# Varying an antibody Fv against Immunity protein 53

The target is Immunity protein 53, or possibly one domain of it: MDQALYSEVTLKYLIQNHIEFSENVDFKEDKSFECSVKSMSGNRFLWISTYDLEITIGFENSEKECDWHFHIGSSGGNNQHEELKELTKELNKILSNEQVFILENDKYIPFDKNERSAVKENKKLFVWGEI

The starting Fv, with each chain numbered sequentially, is: VH: QVQLVQSGAEVKKPGASVKVSCRASGYNFRKDIISWVRQAPGQGLEWMGWIHPKTGLSDYSQKLQGRVTMTTDTSTNTVYMELRTLQSDDTAVYYCARIPIPSPRSSPEERMMVWGQGTTVTVSS VL: DVVMTQSPLSLPVTLGQPASISCRSSQSLLRAEGYNSLNWFQQGPGQSPRRLIYKASNRDSGVPDRFSGSGSGTDFTLKISRVEAEDVGVYYCMQSIKLPLTFGGGTKVEIK

A model of the two together, with the target as the first chain:
């Protein structure tokens, strides 16, 4: 499997479907890329990487310290087309403010609002547009 | 002042190639998508393709795939569009345009779509 | 590709009267962030296109307030409350939710 081709297909898809990711893109020597979109406050970046033939999505701060990350297709997908569909689903959850986060130890951690008692205990929940 | 300035008009015979330049000034050329759009006489606007100058990544309309190549020269802030194997129905005004990138933090200037002045290409036998 | 359909193709208007132009897309233009990636352009004779409206309803800088855009999802409208002689030209909608960018067929506004 060719890292350069994997990266180019992924980035072309991102630019065509989520053009905002074209603004901050860096290719690495191994032919993977990193790209990101800054949050409203500028405190976080929603980033995407193709390192080691794997799509990774997560939050970072300006010092590249990670809040969380998730590997697309880690459950056994070998089809980049299906990985890109999954990536779009996760991006849309975040960008639409459907995905909720809880702030723990200065990190925004994805939180399932339907299954956690923390909502009943008045812990502050955040969405992408509030970060 | 944000501007896109294109090369001058060209007259070509069928089967030839044309290469139109588009020079950017007044903004960060590398971060924006540049699109090429053409307009045949009396017709509407037809998208041809896009290029991302920082990465050199590009894609083209399916109709033109194989005949069009878009390139950049970052030292001169210039994008080129080359169309090969010209036919009479390629006669058109060719525009480059900066596509504004949506962002919560965008300024009004960053949201402005900027068009080049157009380059007339005439293909006649 | 997202198909954009405009109507009418020709719109003769009396000076001072309202004008309305419709644009329909084959896919929703509503982005996850909650706004519509729909643009309106005006092209005068021999000129480059000029953007009037972005995000379906936001007037671009220097655009008179007689121009307004509305709609969401797949159906959009450009209105000119009172047509002036300088409004003559061809109007295009354009979606920018996905590349390739695609345009409506155009609406030619003329003074009758």
């Amino acid at each position: 499997m060719d890292q350069a081709l994997y990266s180019e297909v992924t980035l072309k898809y991102l630019i065509q479907n989520h053009i905002e990711f074209s603004e901050n893109v860096d290719f690495k020597e191994d032919k993977s890329f990193e790209c990101s979109v800054k949050s409203m406050s500028g405190n976080r970046f929603l980033w995407i990487s193709t390192y080691d033939l794997e799509i990774t999505i997560g939050f970072e701060n300006s010092e590249k310290e990670c809040d969380w990350h998730f590997h697309i297709g880690s459950s056994g997908g070998n089809n980049q087309h299906e990985e890109l569909k999954e990536l779009t689903k996760e991006l849309n959850k975040i960008l639409s403010n459907e995905q909720v986060f809880i702030l723990e130890n200065d990190k925004y951690i994805p939180f399932d609002k339907n299954e956690r008692s923390a909502v009943k205990e008045n812990k502050k929940l955040f969405v992408w547009g509030e970060i | 002042q944000v501007q896109l300035v294109q090369s001058g008009a060209e007259v070509k015979k069928p089967g030839a190639s044309v290469k139109v330049s588009c020079r950017a000034s007044g903004y960060n050329f590398r971060k924006d998508i540049i699109s090429w759009v053409r307009q045949a006489p009396g017709q509407g606007l037809e998208w041809m393709g896009w290029i991302h100058p920082k990465t050199g990544l590009s894609d083209y309309s399916q109709k033109l795939q194989g005949r069009v190549t878009m390139t950049t020269d970052t030292s001169t802030n210039t994008v080129y569009m080359e169309l090969r194997t010209l036919q009479s129905d390629d006669t058109a005004v060719y525009y480059c345009a900066r596509i504004p990138i949506p962002s919560p933090r965008s300024s009004p200037e960053e949201r402005m779509m900027v068009w080049g002045q157009g380059t007339t290409v005439t293909v006649s036998s | 590709d997202v198909v954009m359909t405009q109507s009418p193709l020709s719109l003769p208007v009396t000076l001072g009267q309202p004008a309305s132009i419709s644009c329909r897309s084959s896919q929703s233009l509503l982005r996850a962030e909650g706004y519509n990636s729909l643009n309106w352009f005006q092209q005068g004779p021999g000129q480059s296109p000029r953007r009037l409206i972005y995000k379906a309803s936001n007037r671009d800088s220097g655009v008179p307030d007689r121009f307004s855009g509305s709609g969401s999802g797949t159906d959009f409208t450009l209105k000119i409350s009172r047509v002036e002689a300088e409004d003559v030209g061809v109007y295009y909608c354009m979606q920018s939710i996905k590349l390739p960018l695609t345009f409506g067929g155009g609406t030619k506004v003329e003074i009758k």

All structures here are computed, and the effect of each mutation is inferred from a model's assessment of the interface, not from measurement.

## Design 1

Heavy-chain Pro102 to Met, together with light-chain Glu33 to Asn, is predicted to be neutral. In CDR-H3, the proline only grazes target Ile19 and Glu20, and methionine finds no lasting partner. In CDR-L1, Glu33 has no consistent contact, while asparagine just brushes target Leu95 and Ser96. Both positions seem peripheral, and the starting Fv remains the parent sequence.

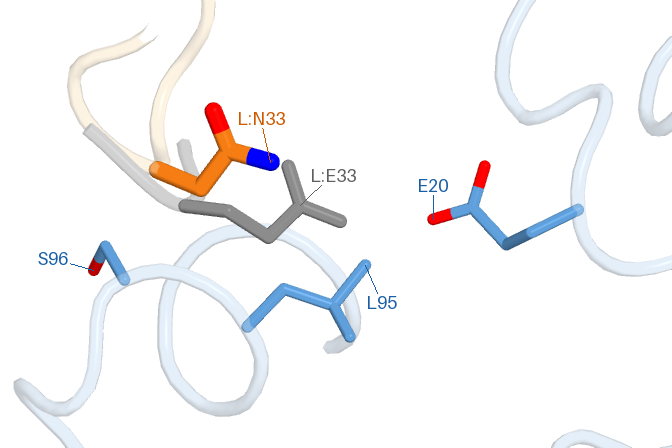
Light-chain Glu33 to Asn near target Glu20, Leu95 and Ser96, with the old side chain in gray, the new one in orange and the target's residues in blue. Dashes in these pictures mark polar contacts in a single prediction; the description keeps to bonds found in a majority of the models.

## Design 2

Light-chain Glu33 to Arg scores below the parent sequence and is dropped. The model cannot place this variant reliably. Since the glutamate has no regular partner to lose, the contacts do not explain the result, though a long, positive side chain may be harder to accommodate here than a small, neutral one.

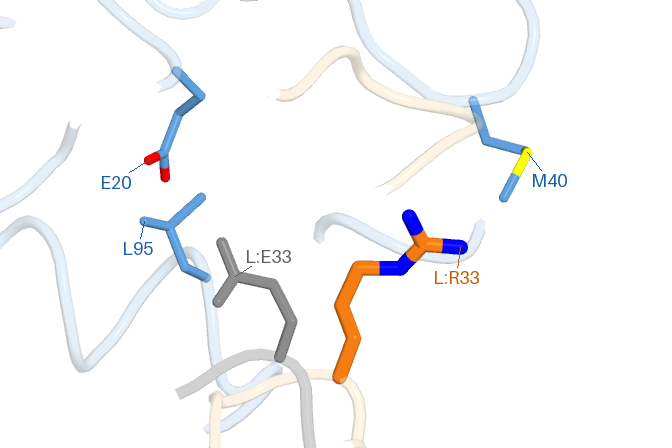
Light-chain Glu33 to Arg, laid onto the parent's pose, with target Glu20, Met40 and Leu95.

## Design 3

Light-chain Lys98 to His with Leu99 to Pro, both in CDR-L3, gives a poorer predicted binder. Lys98 lightly touches target Gln16 and Asn17, and histidine loses that contact. Leu99 rests against Gln16 and forms a backbone-to-backbone hydrogen bond with it. Proline keeps the touch but loses the bond, as might be expected of a residue with no backbone NH.

The pose also shifts, rearranging the contacts of heavy-chain His52 around target Ser22. The lost CDR-L3 bond is a plausible cause, but the mutations are not separated, and neither is kept.

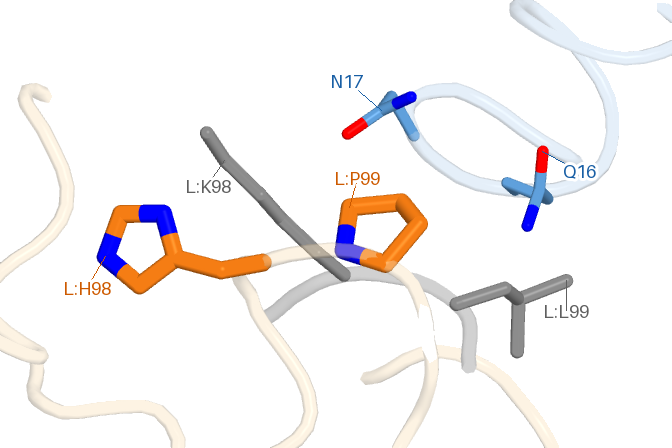
Light-chain Leu99 to Pro and Lys98 to His beside target Gln16 and Asn17, with the old binder laid onto the new pose.

## Design 4

Light-chain Ala32 to Pro is expected to help. This CDR-L1 alanine lies against Leu95 and Ser96 on a target helix, and proline extends the contact to Asn92. Its ring offers more nonpolar surface and restricts the backbone, either of which could seat the loop better. Elsewhere, heavy-chain Ile99 gains contact with target Ile19, while heavy-chain Ile101 loses Glu20. This design becomes the parent sequence.

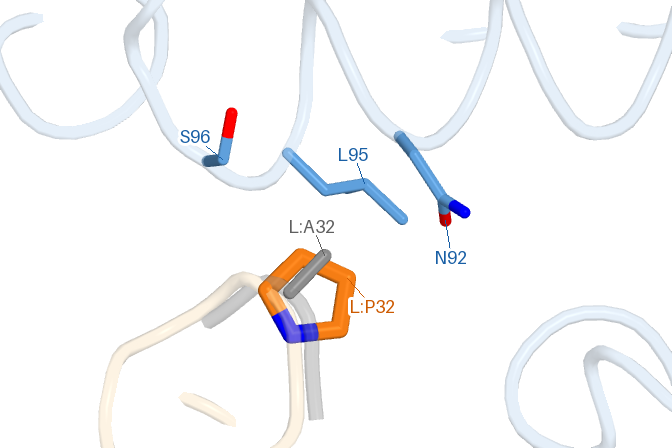
Light-chain Ala32 to Pro with target Asn92, Leu95 and Ser96.

## Design 5

Combining heavy-chain Ser58 to Gly with light-chain Leu99 to Pro ranks far lower, so both are discarded. In the parent sequence, the backbone of Ser58 in CDR-H2 hydrogen-bonds to target Lys12, and Leu99 now nestles among target Ile15, Gln16 and Ile19. The variant has no dependable pose to inspect. Proline is again a suspect, and glycine may add to the cost by loosening CDR-H2.

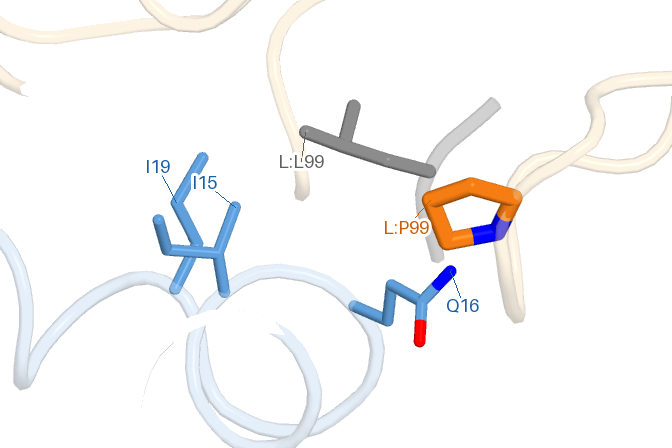
Light-chain Leu99 to Pro with target Ile15, Gln16 and Ile19.

## Design 6

Heavy-chain Ile99 to Val and Ile101 to Val, both in CDR-H3, are together predicted to be beneficial. Both isoleucines touch target Ile19. Val99 preserves that contact, and Val101 keeps it while adding Glu20 and Glu23. Valine is branched like isoleucine but one carbon smaller, which may let the loop settle closer to the helix.

In CDR-H2, heavy-chain Asp59 gains a salt bridge with target Lys12 and a hydrogen bond to Gln16, while Ser58 loses its bond to Lys12. The credit belongs to the pair, and both valines join the parent sequence.

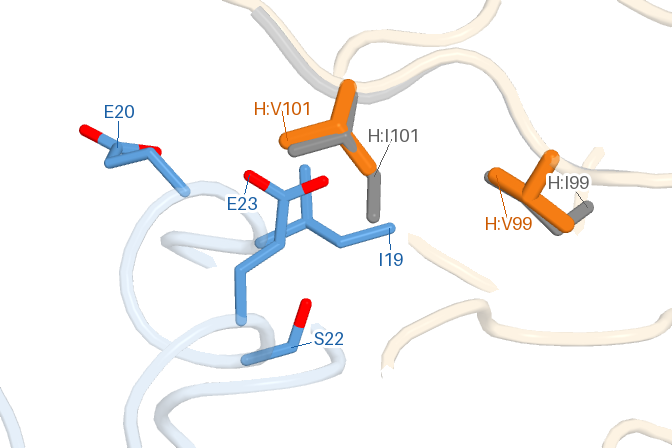
Heavy-chain Ile101 to Val and Ile99 to Val with target Ile19, Glu20, Ser22 and Glu23.

## Design 7

Heavy-chain Lys31 to Leu plus light-chain Leu99 to His is expected to hurt badly. Lys31 in CDR-H1 lies against target Glu23, a suitable neighbor for a positive side chain, and leucine gives up that contact. His99 retains the backbone bond and touches target Gln16 and Ile19, but loses Ile15. A flat, polar ring probably suits this greasy patch less well than leucine. Either mutation could contribute, and the parent sequence stands.

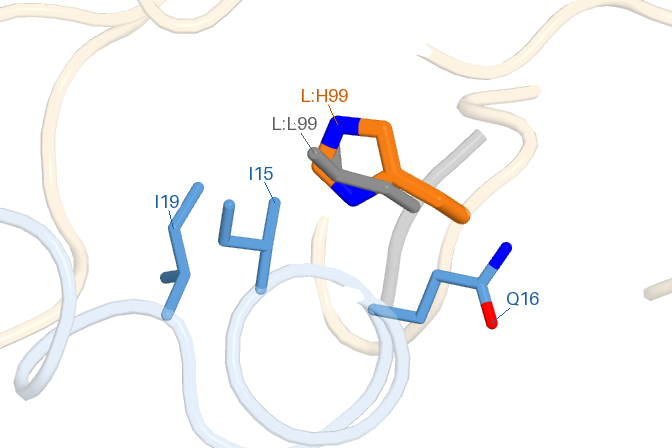
Light-chain Leu99 to His with target Ile15, Gln16 and Ile19.

## Design 8

With heavy-chain Leu57 to Ile and light-chain Pro32 to Ala, the design scores about level with the parent sequence. Isoleucine in CDR-H2 meets the same target residues as leucine: Glu8, Leu11 and Lys12. Alanine keeps Ser96 but lets go of Asn92 and Leu95. Given design 4, one might expect a penalty, so proline's advantage may depend on the surrounding sequence or be offset here. The parent keeps Leu57 and Pro32.

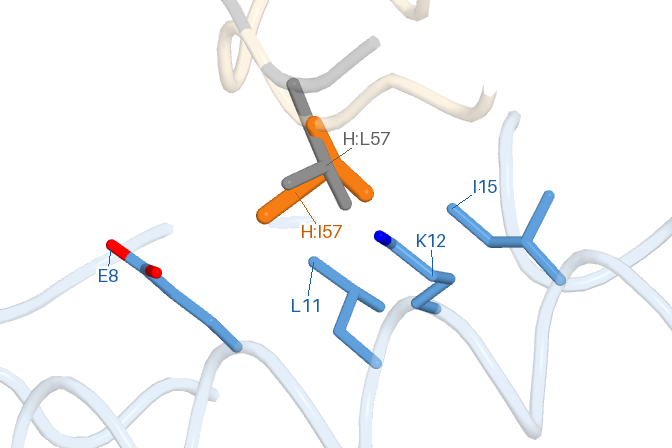
Heavy-chain Leu57 to Ile with target Glu8, Leu11, Lys12 and Ile15.

## Design 9

Light-chain Leu99 to Gly, on its own, is predicted to be strongly deleterious and is rejected. The backbone bond to target Gln16 survives, but leucine's side-chain contacts with Ile15, Gln16 and Ile19 disappear. The damage spreads, as heavy-chain Ile33 loses target Ile15, Trp50 loses Lys12, and Lys54 loses its salt bridge with Asp26. This single mutation suggests that the backbone bond is not enough, and that the leucine side chain helps hold the wider interface in place.

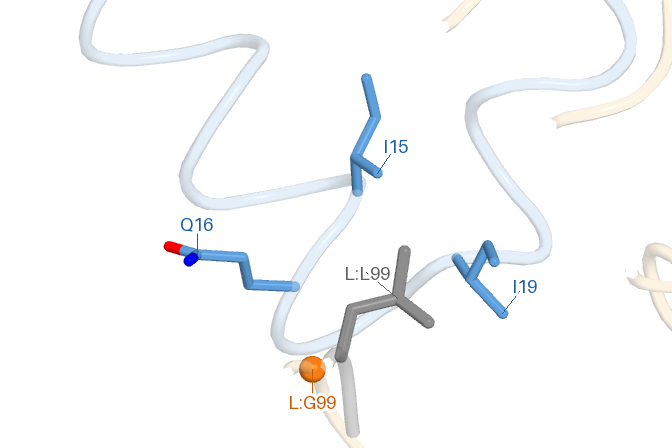
Light-chain Leu99 to Gly with target Ile15, Gln16 and Ile19.

## Design 10

Heavy-chain Ile33 to Leu with light-chain Leu99 to Asn scores far below the parent sequence. Ile33 in CDR-H1 contacts target Ile15, Ile19 and Ser22, sharing the two isoleucines with Leu99. The model finds no convincing arrangement for the variant. Polar asparagine is probably a poor partner for this patch, while the effect of the altered branching at position 33 cannot be told apart. Neither mutation carries forward.

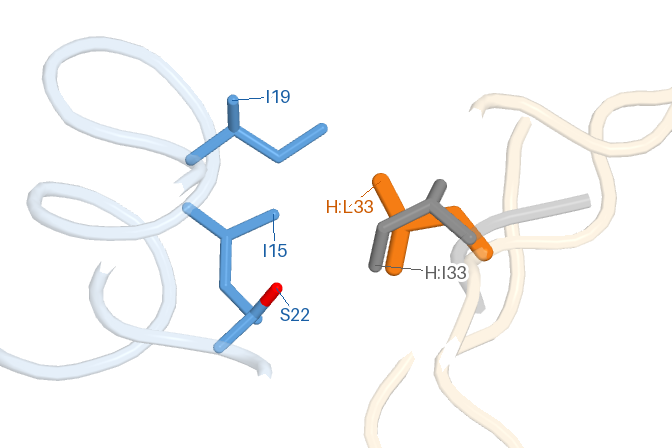
Heavy-chain Ile33 to Leu with target Ile15, Ile19 and Ser22.

## Design 11

Heavy-chain Arg105 to His and Ser106 to Lys, in CDR-H3, make a better predicted binder. Arginine only skims the target from Lys38 to Gly42. Histidine sits against Lys38 and Met40 and hydrogen-bonds to the backbone of Ser39. Its compact, mostly uncharged ring may be more comfortable than arginine beside a lysine.

Ser106 has no stable partner, whereas the longer, positive lysine forms a salt bridge with target Glu23. Either gain could outweigh the contacts that heavy-chain Ile33 and Pro102 lose with Ile19. Both mutations enter the parent sequence.

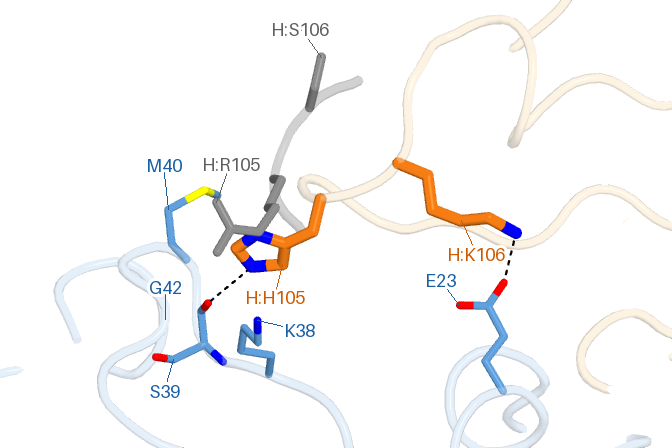
Heavy-chain Arg105 to His and Ser106 to Lys with target Glu23, Lys38, Ser39, Met40 and Gly42, with the old binder laid onto the new pose.

## Design 12

Heavy-chain Asp32 to Tyr, paired with light-chain Leu99 to Gly, ranks lower and is set aside. Asp32 in CDR-H1 sits close to target Glu23, so tyrosine removes a likely repulsion, although it makes no firm contact itself. Glycine loses the hydrophobic contacts and, this time, the backbone bond, retaining only a faint touch on target Gln16. In light of design 9, glycine probably drives the loss and could mask any benefit from tyrosine.

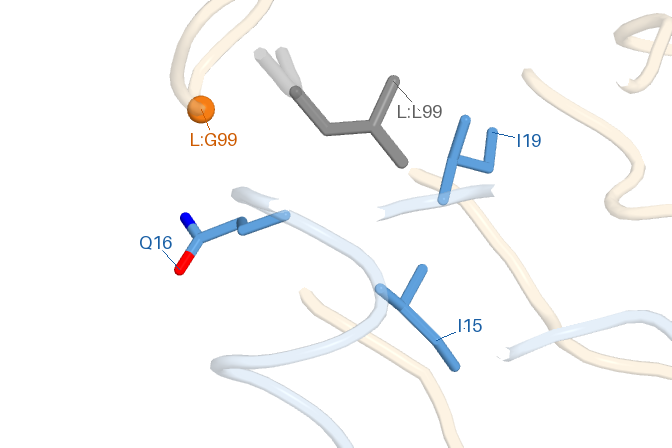
Light-chain Leu99 to Gly with target Ile15, Gln16 and Ile19.

## Design 13

Heavy-chain Ser58 to Arg makes no clear predicted difference. Serine is only marginally in contact with target Lys12, and the arginine variant restores a hydrogen bond to it. That bond uses the binder's backbone, so the new side chain appears to contribute little. The parent sequence keeps serine.

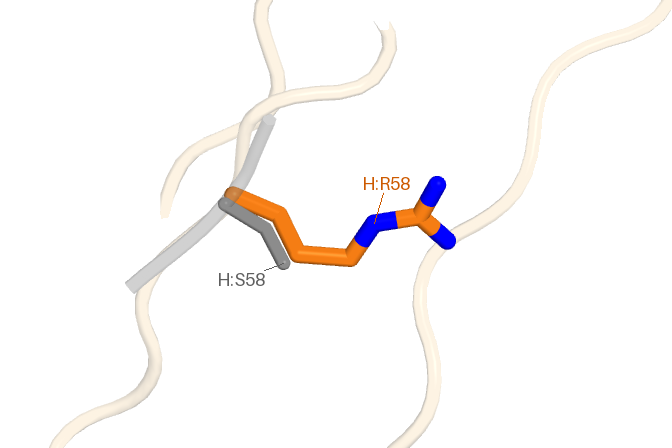
Heavy-chain Ser58 to Arg, with no target residue close enough to be drawn.

## Design 14

Heavy-chain Arg111 to Leu with light-chain Glu33 to Gln ranks alongside the parent sequence, which is retained. Neither residue at position 111 in CDR-H3 engages the target consistently. Glu33 now lies near target Glu20, and glutamine removes this like-charge pairing while brushing Glu20 and Leu95. Any relief may be cancelled elsewhere, since heavy-chain Asp59 loses its bond to target Gln16 and Val99 loses Ile19.

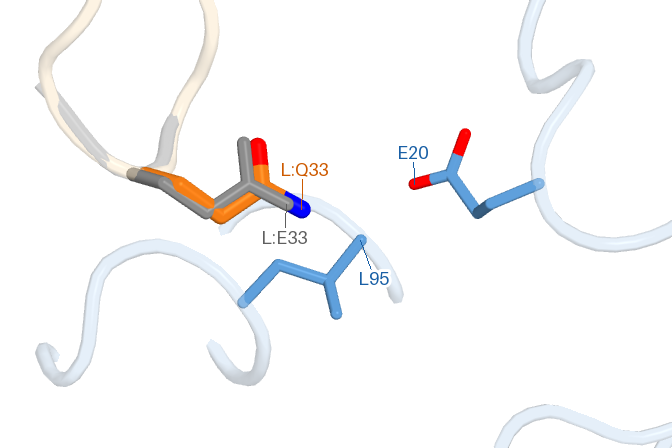
Light-chain Glu33 to Gln with target Glu20 and Leu95.

## Design 15

Heavy-chain Leu57 to Ile and Ser107 to Thr are predicted to be neutral together and are not adopted. Leu57 contacts target Leu11 and Lys12, and isoleucine adds Glu8. Position 107 in CDR-H3 makes no sustained contact as serine or threonine. As in design 8, either aliphatic side chain seems adequate at position 57.

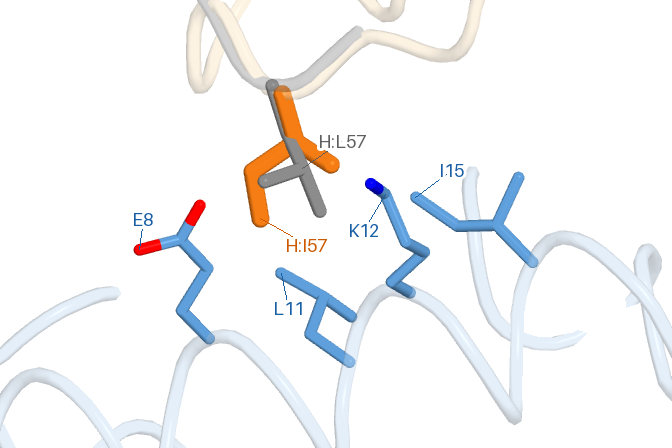
Heavy-chain Leu57 to Ile with target Glu8, Leu11, Lys12 and Ile15.

## Design 16

Heavy-chain Val101 to Ile with light-chain Leu99 to Glu is expected to hurt. Isoleucine keeps target Glu23 but trades Ile19 for Glu20. Glutamate touches and hydrogen-bonds to target Gln16, yet loses the backbone-to-backbone bond and the contacts with Ile15 and Ile19. Light-chain Arg31 also loses its salt bridge with target Glu20. A charge beside the hydrophobic patch is probably costly, though the return to isoleucine may share the blame. The parent sequence is unchanged.

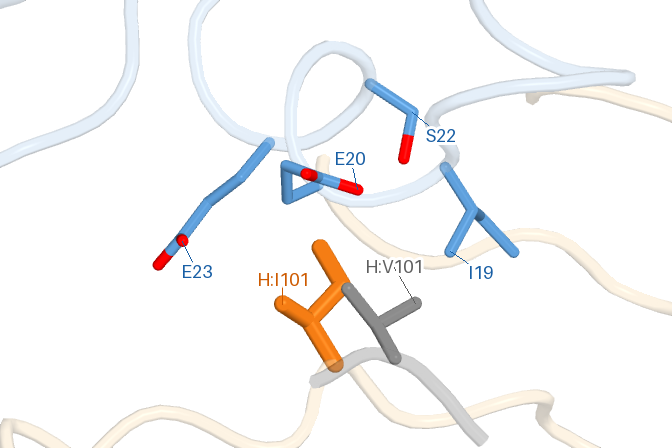
Heavy-chain Val101 to Ile with target Ile19, Glu20, Ser22 and Glu23.

## The final sequence

The best overall is design 11, which ranks far higher than the start and has a confidently predicted interface. It carries light-chain Ala32 to Pro and heavy-chain Ile99 to Val, Ile101 to Val, Arg105 to His and Ser106 to Lys.

Its sequence is: VH: QVQLVQSGAEVKKPGASVKVSCRASGYNFRKDIISWVRQAPGQGLEWMGWIHPKTGLSDYSQKLQGRVTMTTDTSTNTVYMELRTLQSDDTAVYYCARVPVPSPHKSPEERMMVWGQGTTVTVSS VL: DVVMTQSPLSLPVTLGQPASISCRSSQSLLRPEGYNSLNWFQQGPGQSPRRLIYKASNRDSGVPDRFSGSGSGTDFTLKISRVEAEDVGVYYCMQSIKLPLTFGGGTKVEIK

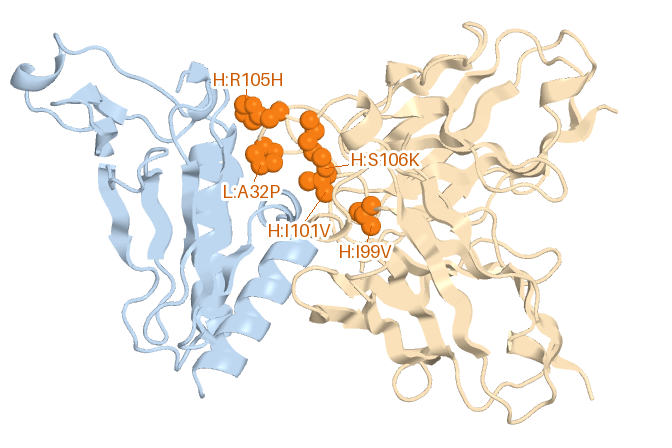
The whole final complex, with the target in pale blue, the binder in pale orange and the side chains that differ from the start as orange spheres.

## What the predictions favor

Above all, the predictions favor hydrophobic cover for target Ile15 and Ile19. Light-chain Leu99 touches both and bonds to the backbone of Gln16. Heavy-chain Ile33, Trp50 and His52 also meet Ile15, and the compact Val99 and Val101, favored as a pair, meet Ile19. Nearby, heavy-chain position 57 accepts leucine or isoleucine against target Leu11.

Around this core, the modelled interface uses complementary charges: heavy-chain Asp59 with target Lys12, heavy-chain Lys106 with Glu23, and light-chain Arg31 with Glu20. Heavy-chain His52 and Lys54 bond to the target backbone at Ser22 and Val25. At the edges, rings are favored, with heavy-chain His105 (introduced with Lys106) against target Lys38 to Met40 and, less certainly, light-chain Pro32 against Asn92, Leu95 and Ser96.

The main thing to avoid is replacing light-chain Leu99. Every design with glycine, proline, histidine, asparagine or glutamate there ranks lower, although only glycine is tested alone. Arginine at light-chain position 33 is also disfavored, while the changes tried at heavy-chain positions 102, 107 and 111, which make little or no contact, bring no predicted gain.